The target is the pentacotripeptide-repeat region of a PRORP domain-containing protein from flowering plants (Mesangiospermae). Its site is a mostly helical surface, with hydrophobic side chains bordered by loops and polar groups.

Target sequence: MIRSGCHPNEETFNVLISAFCKNEDFDGAVQVLREMVRRSVPFDSRTVHQVCNGLEHQGKYQLAKELLKELEAKKFLQEPLGN

We start from this 94-residue minibinder: SKEVKELIKEAIEVALEVAKEKGIPLKNVTITQTSPNILNIRVRRKGKKKRLYIDLGGSFFTFSRKRLRPILSQIFSKSAKNDKDYEIRLFFLQ

Computed backbone of the complex, before any changes:
Amino acid sequence: MIRSGCHPNEETFNVLISAFCKNEDFDGAVQVLREMVRRSVPFDSRTVHQVCNGLEHQGKYQLAKELLKELEAKKFLQEPLGN
Amino acid sequence: SKEVKELIKEAIEVALEVAKEKGIPLKNVTITQTSPNILNIRVRRKGKKKRLYIDLGGSFFTFSRKRLRPILSQIFSKSAKNDKDYEIRLFFLQ
């Protein structure tokens, strides 16, 4: 089967998020989350928490804050706390 | 480009190494470079009725040496744990 171009799916994003978080590549995880928002691919609040906690652990508090603001504006989170 | 060729070579080596680590027989792993910047990896599993497709890279992120092993390890771990047949395409930016 020949498919033109890169066609990421839900499995692609799950793999990337898991791999980036495990490798502490939270900048990469943010890029994946932003792409999921752009493509209207749903994700749960635990994924966002994991990425934001990782960014904060690395001292990247402004990036974590910006990510949460972006996700809140798109209303893709079902998180009850609104961090 | 020379950097892309080196990344593809490393991706092949890592894929084989990770397959062994995760208990996937190497005879079930087929690796083909389908274009100068695309590597195709097929992981066949016995009795699978559905192949899952994973396309990675392209414009939304760029592969680097530090990202290759964690990504491939995650994919092969999913294949081993769930016993799923995977076809993976890695898109390297030139």
């Amino acid at each position: 089967m020949i498919r033109s171009g890169c066609h990421p799916n839900e499995e692609t994003f799950n793999v990337l998020i898991s791999a980036f978080c495990k490798n502490e590549d939270f900048d990469g995880a943010v890029q994946v989350l932003r792409e999921m928002v752009r493509r209207s691919v749903p994700f749960d609040s635990r994924t966002v928490h994991q990425v934001c906690n990782g960014l904060e652990h690395q001292g990247k508090y402004q990036l974590a804050k910006e990510l949460l603001k972006e996700l809140e504006a798109k209303k893709f989170l079902q998180e009850p706390l609104g961090n | 480009s020379k950097e892309v060729k080196e990344l593809i070579k490393e991706a092949i080596e890592v894929a084989l190494e990770v397959a062994k680590e995760k208990g996937i027989p190497l005879k079930n792993v087929t690796i083909t470079q389908t274009s100068p910047n695309i590597l195709n990896i097929r992981v066949r599993r016995k009795g699978k009725k559905k192949r899952l497709y994973i396309d990675l890279g392209g414009s939304f992120f760029t592969f680097s040496r530090k990202r290759l092993r964690p990504i491939l390890s995650q994919i092969f771990s999913k294949s081993a744990k769930n016993d799923k047949d995977y076809e993976i395409r890695l898109f390297f930016l030139q």

Every structure and binding effect here is computed, and none is measured. Each trial makes swaps in the working design, the best binder up to that point.

Problem: How would you characterise the impact of L56S/F61S on the bound state?

Solution: It is predicted to be greatly destabilised. In the binder's loop, Phe61 rests against target Leu16 and Phe20, while Leu56 has no lasting target contact. With two serines, no reliable pose emerges. Losing the ring's hydrophobic cover is a plausible cause, though either swap could be responsible.

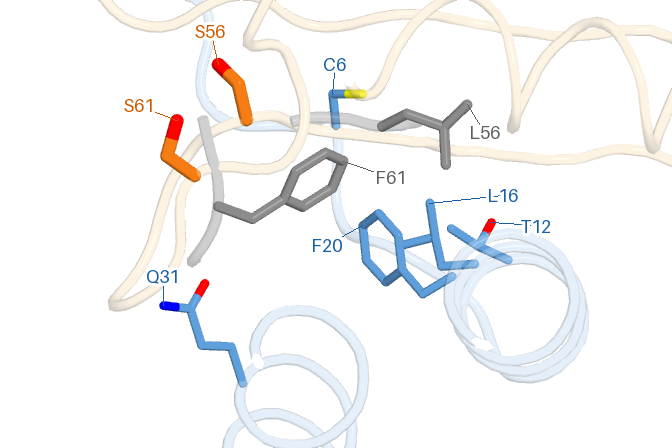
F61S and L56S near target Leu16 and Phe20, with old side chains gray, new ones orange and target residues blue. In every panel, a dashed line is a polar contact in that particular model; the text follows the consensus of the predictions, so the two can differ.

Problem: Is the I54P variant worth pursuing for binding?

Solution: No, it is predicted to bind far worse. Ile54, on the binder's third strand, touches target Thr12, and the proline variant cannot be placed with confidence. Proline lacks a backbone NH and restricts the chain, so it probably distorts the strand.

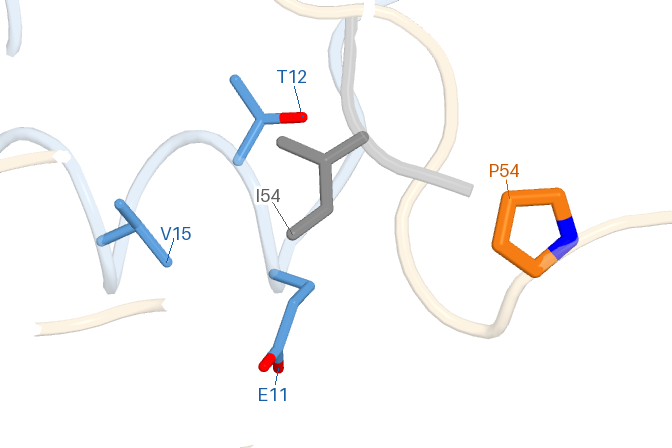
I54P laid onto the earlier design's pose, beside target Glu11, Thr12 and Val15.

Problem: Would the binder bind better or worse after D55Y/F91Y?

Solution: Far worse, by prediction. Binder Asp55, on the third strand, meets target Cys6, and binder Phe91, on the fourth, covers target Gly5 and Cys6. The variant has no convincing pose. This target loop may tolerate extra bulk or a hydroxyl poorly, but we cannot separate the swaps.

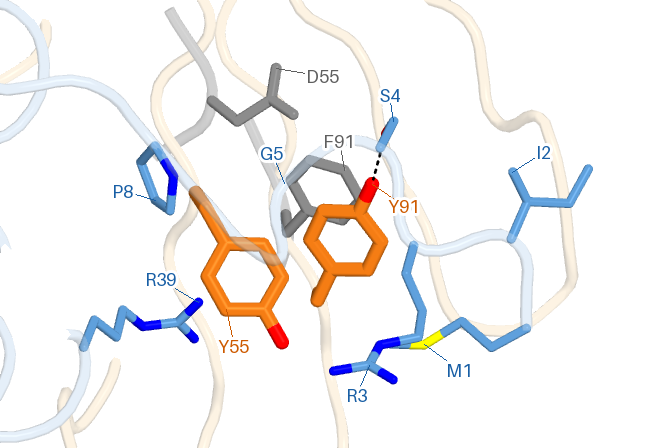
D55Y and F91Y near target Arg3, Ser4, Gly5 and Pro8.

Problem: Any binding benefit from I71L/K78N?

Solution: None; it is a large predicted liability. On the binder's second helix, Ile71 lies against target Leu16 and Phe20, and Lys78 against target Val15. After the swaps, the pose is uncertain. Leucine branches differently and asparagine lacks lysine's long aliphatic stem, so either might loosen the fit.

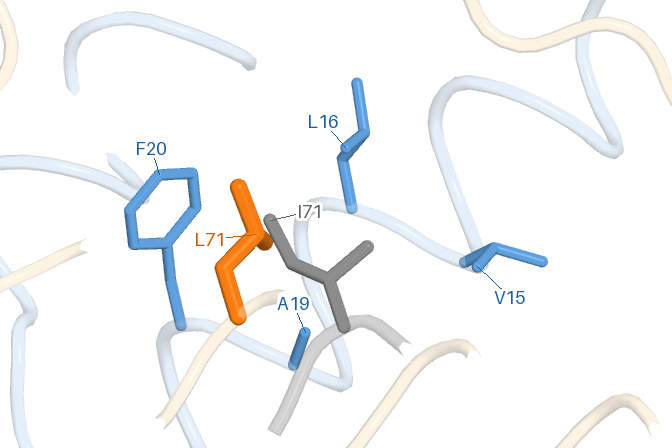
I71L among target Val15, Leu16, Ala19 and Phe20.

Problem: What does T34I do to the bound state?

Solution: The modelled complex is greatly stabilised, and T34I enters the working design. Position 34 lies on the binder's first strand, where neither residue keeps contact with the target, so contacts do not explain the gain. Isoleucine may support the binder's own fold.

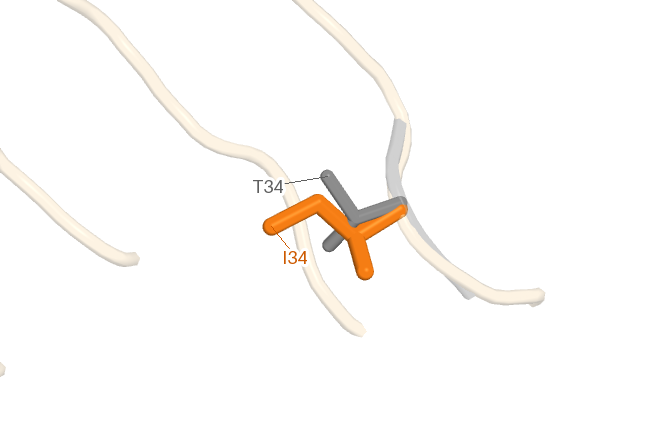
T34I, with no target residue close enough to draw.

Problem: Is Y53W/R89Y worth pursuing for binding?

Solution: No, expected binding is far worse. Binder Tyr53, on the third strand, only grazes target Asn9 and Thr12, whereas tryptophan leans on target Cys6. Binder position 89, on the fourth strand, has no steady partner before or after. The larger ring may sit awkwardly, but neither swap is tested alone.

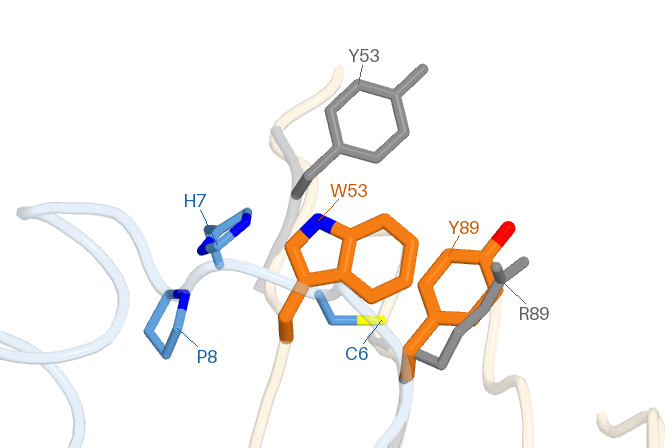
Y53W and R89Y near target Cys6, His7 and Pro8, with the old binder laid onto the new pose.

Problem: Should we expect better or worse binding after R67F/E87D?

Solution: Far worse, the prediction says, with no dependable pose. Arg67, on the binder's second helix, lies against target Phe20 and forms a salt bridge with target Asp25. Phenylalanine cannot make that bridge, a likely cost. Binder Glu87, on the fourth strand, holds no target contact, but its swap could also matter.

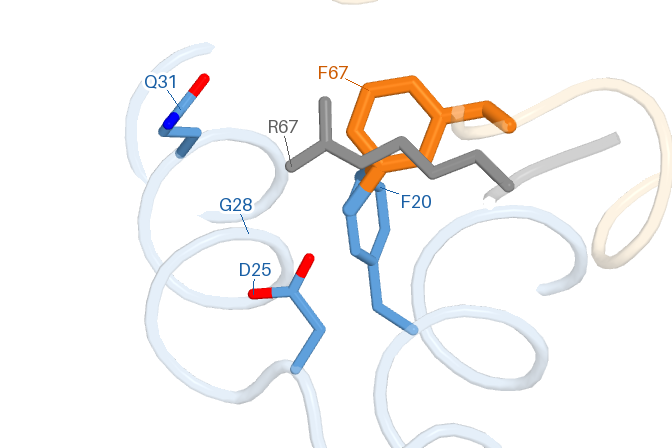
R67F beside target Phe20, Asp25, Gly28 and Gln31.

Problem: Does L56I/P70K bring any binding benefit?

Solution: No, predicted binding falls sharply. Binder Pro70, on the second helix, touches target Asn23, while binder Leu56 has no regular target partner. The variant finds no trustworthy placement. A long, charged lysine may fit poorly here, or isoleucine may disturb the binder's loop.

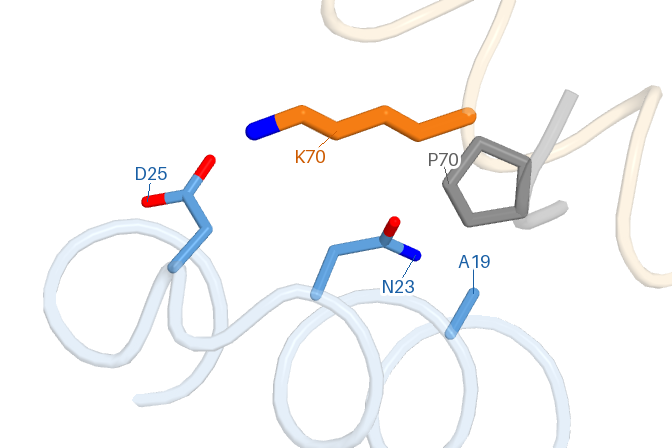
P70K near target Ala19, Asn23 and Asp25.

Problem: How does F61L/R67A affect the bound state?

Solution: It is computed to be much less stable, and its geometry is unresolved. Both original binder residues touch target Phe20; Phe61 also reaches target Leu16, and Arg67 pairs with target Asp25. Shrinking both presumably sacrifices packing along with the charge pair, in unknown proportions.

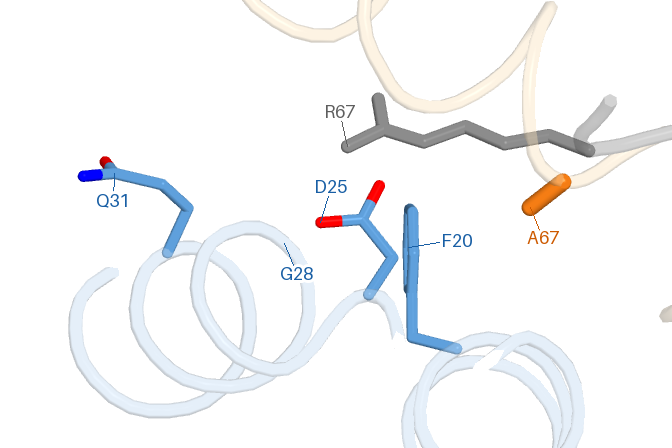
R67A with target Phe20, Asp25, Gly28 and Gln31.

Problem: Would you pursue E87Y for binding?

Solution: No, it is modelled as binding far worse. Binder Glu87 has no persistent target contact, yet tyrosine leaves the complex without a credible pose. The contacts offer no explanation.

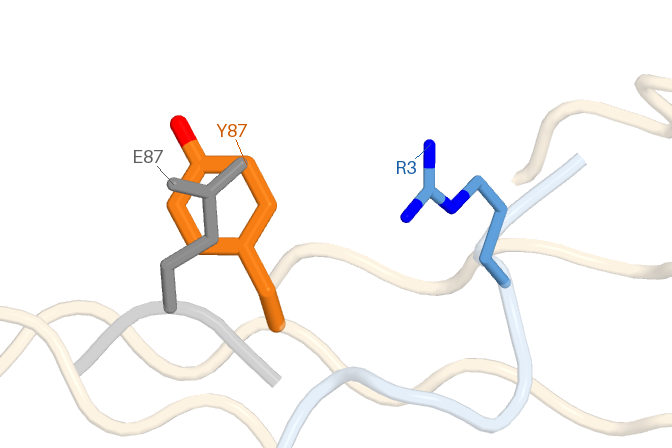
E87Y near target Arg3.

Problem: Does binding get better or worse with R89E?

Solution: Much worse, as computed. Binder Arg89 makes no steady target contact, and the glutamate variant cannot be reliably positioned. Reversing the charge may upset local electrostatics, but no lost contact accounts for the result.

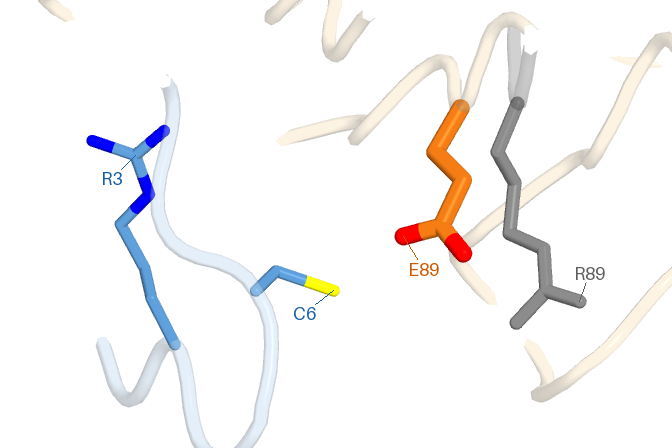
R89E near target Arg3 and Cys6.

Problem: Any gain in binding from G57I?

Solution: None; a large loss is predicted. Gly57, in the binder's loop, has no stable target partner, whereas isoleucine reaches target Cys6 and Pro8. Binder Ile71 gains contact with target Ala19, and binder Gln74 hydrogen-bonds to that residue's backbone, but binder Phe60 loses target Pro8. Isoleucine may crowd Phe60 or strain a loop shape that glycine permits. Added contacts need not mean a better design.

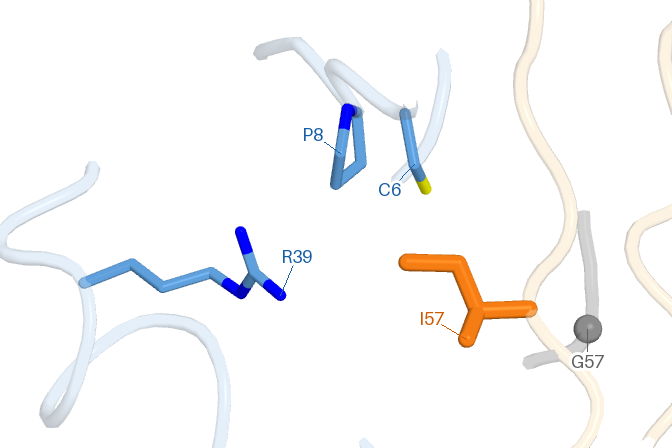
G57I beside target Cys6, Pro8 and Arg39.

Problem: How would you describe the effect of Q74E/R89Q on the bound state?

Solution: It is predicted to be stabilised, and both swaps join the working design. On the binder's second helix, Gln74 touches target Val15, Ser18 and Ala19. Glutamate keeps these contacts, hydrogen-bonds to Ser18, and lies against target Lys22 in a salt bridge. Binder position 89 still has no steady contact. The new charge pair is an attractive explanation, although Q74E is never tested alone.

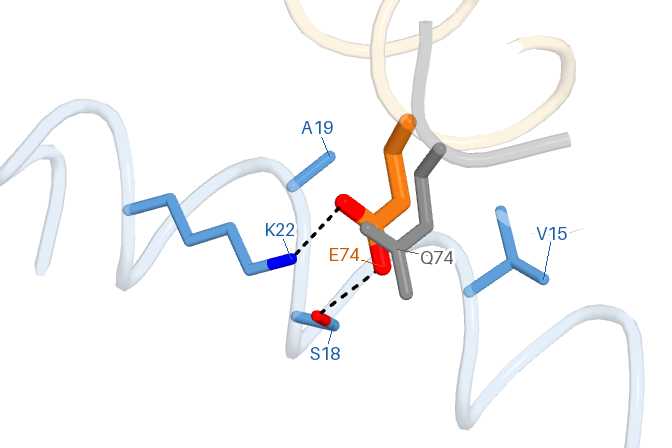
Q74E with target Val15, Ser18, Ala19 and Lys22.

Problem: Is S59T/E74D a variant to pursue for binding?

Solution: No, its predicted binding is far weaker, with no clear pose. Aspartate keeps the charge of binder Glu74 but is one carbon shorter, perhaps too short for target Ser18 and Lys22. Binder Ser59 only brushes target Glu35 and Arg39, though a branched threonine could also disturb its loop.

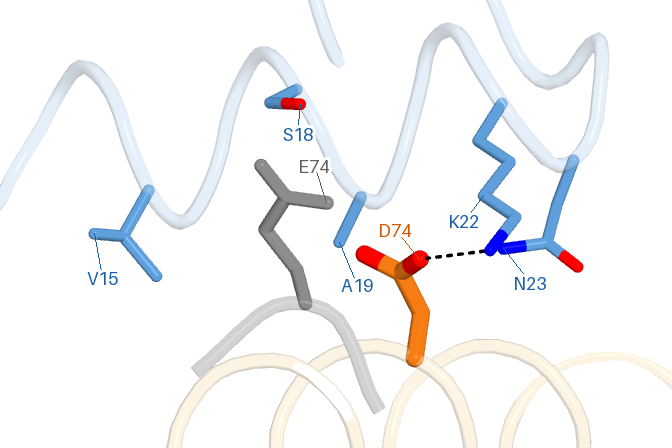
E74D near target Ser18, Ala19, Lys22 and Asn23.

Problem: Would binding be better or worse after P70A/E87H?

Solution: Better, by prediction, and the working design takes both. Binder Ala70 touches target Asn23 as proline does, and binder His87, like glutamate, holds no target contact. Elsewhere, binder Leu52 gains target Val15, binder Asp55 picks up target Cys6, and binder Tyr53 trades Cys6 for target Asn9. Binder Glu74 and Lys78 both release Val15. Alanine may make a more regular helix, but the credit belongs to the pair.

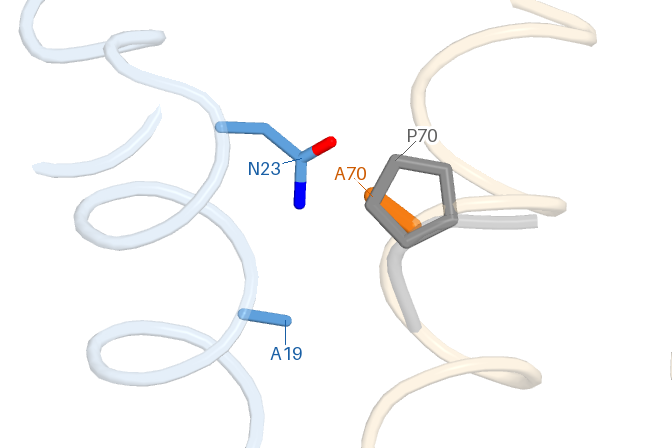
P70A beside target Ala19 and Asn23.

Problem: Is there any binding benefit from R67H?

Solution: None; it carries a heavy predicted penalty. Histidine still touches target Phe20 but loses the salt bridge to target Asp25. Binder Tyr53 also leaves target Pro8 and Asn9, and binder Thr62 loses its backbone hydrogen bond to target Gln31. Histidine is shorter and mostly neutral, suggesting that arginine's reach and charge matter, as the phenylalanine and alanine variants also hint.

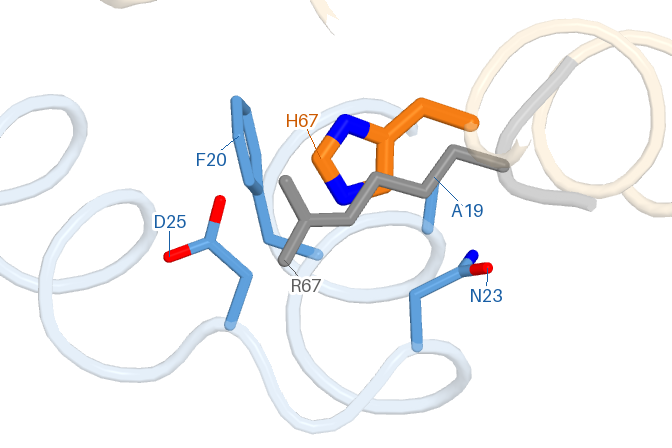
R67H near target Phe20 and Asp25, with the old binder laid onto the new pose.

Problem: What is the impact of I75F on the bound state?

Solution: The computed complex is strongly destabilised. Ile75, on the binder's second helix, rests on target Val15, whereas phenylalanine keeps no target contact and the pose shifts. Binder Phe60, Ala70 and Glu74 gain target Val32, Ala19 and Val15, respectively. However, binder Arg51 loses its backbone hydrogen bond to target Asn9, and binder Leu52 leaves target Glu11 and Thr12. The ring seems too bulky to let helix and strand sit properly together.

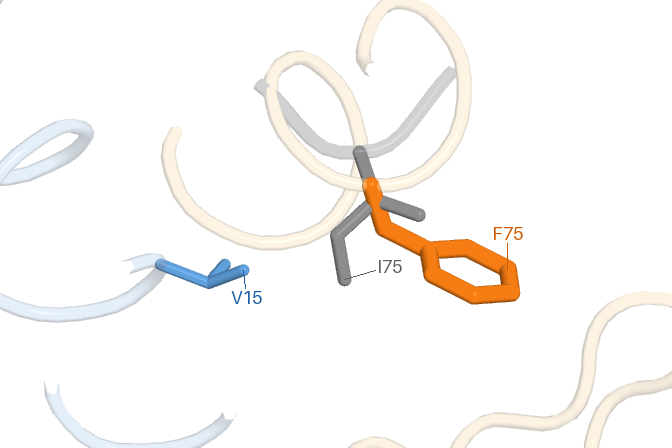
I75F beside target Val15.

The best design overall carries T34I/P70A/Q74E/E87H/R89Q. It is predicted to bind far better than the start, with a confidently modelled interface.

Final sequence: SKEVKELIKEAIEVALEVAKEKGIPLKNVTITQISPNILNIRVRRKGKKKRLYIDLGGSFFTFSRKRLRAILSEIFSKSAKNDKDYHIQLFFLQ

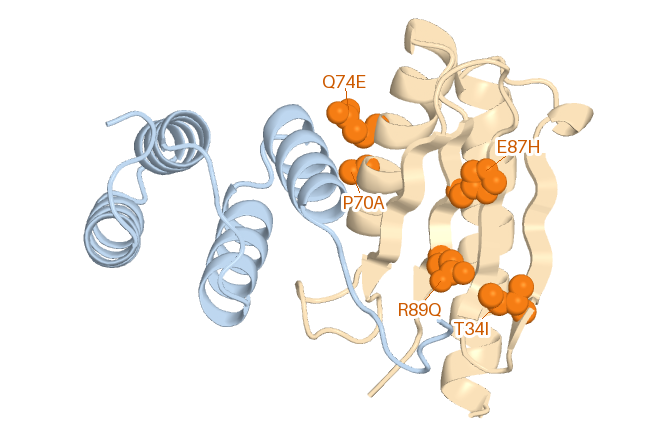
The final complex, with the target pale blue, the binder pale orange and side chains that differ from the start as orange spheres.

What, then, does this target want? The predictions favor a hydrophobic centre: aromatic binder Phe60 and Phe61, with aliphatic Ile54 and Ile71, gathered over target Phe13, Leu16 and Phe20. Binder Leu52 and Ile75 cover target Val15, and binder Asp55 and Phe91 meet target Cys6. Backbone hydrogen bonds join binder Arg51, Tyr53 and Thr62 to target Asn9, Thr12 and Gln31, respectively.

At the edge, they favor long, complementary charges: binder Arg67 for target Asp25, and binder Glu74 for target Lys22 and Ser18. They also favor isoleucine at binder position 34, for reasons the contacts do not reveal. Binder Ala70, His87 and Gln89, like Glu74, are supported only as parts of paired swaps.

Within the binder, the predictions argue against proline at 54, bulk at 57, an aromatic ring at 75, loss of arginine at 67, tyrosine at 87 and glutamate at 89. Less certainly, because other swaps come with them, they also discourage shrinking Phe61 or shortening Glu74.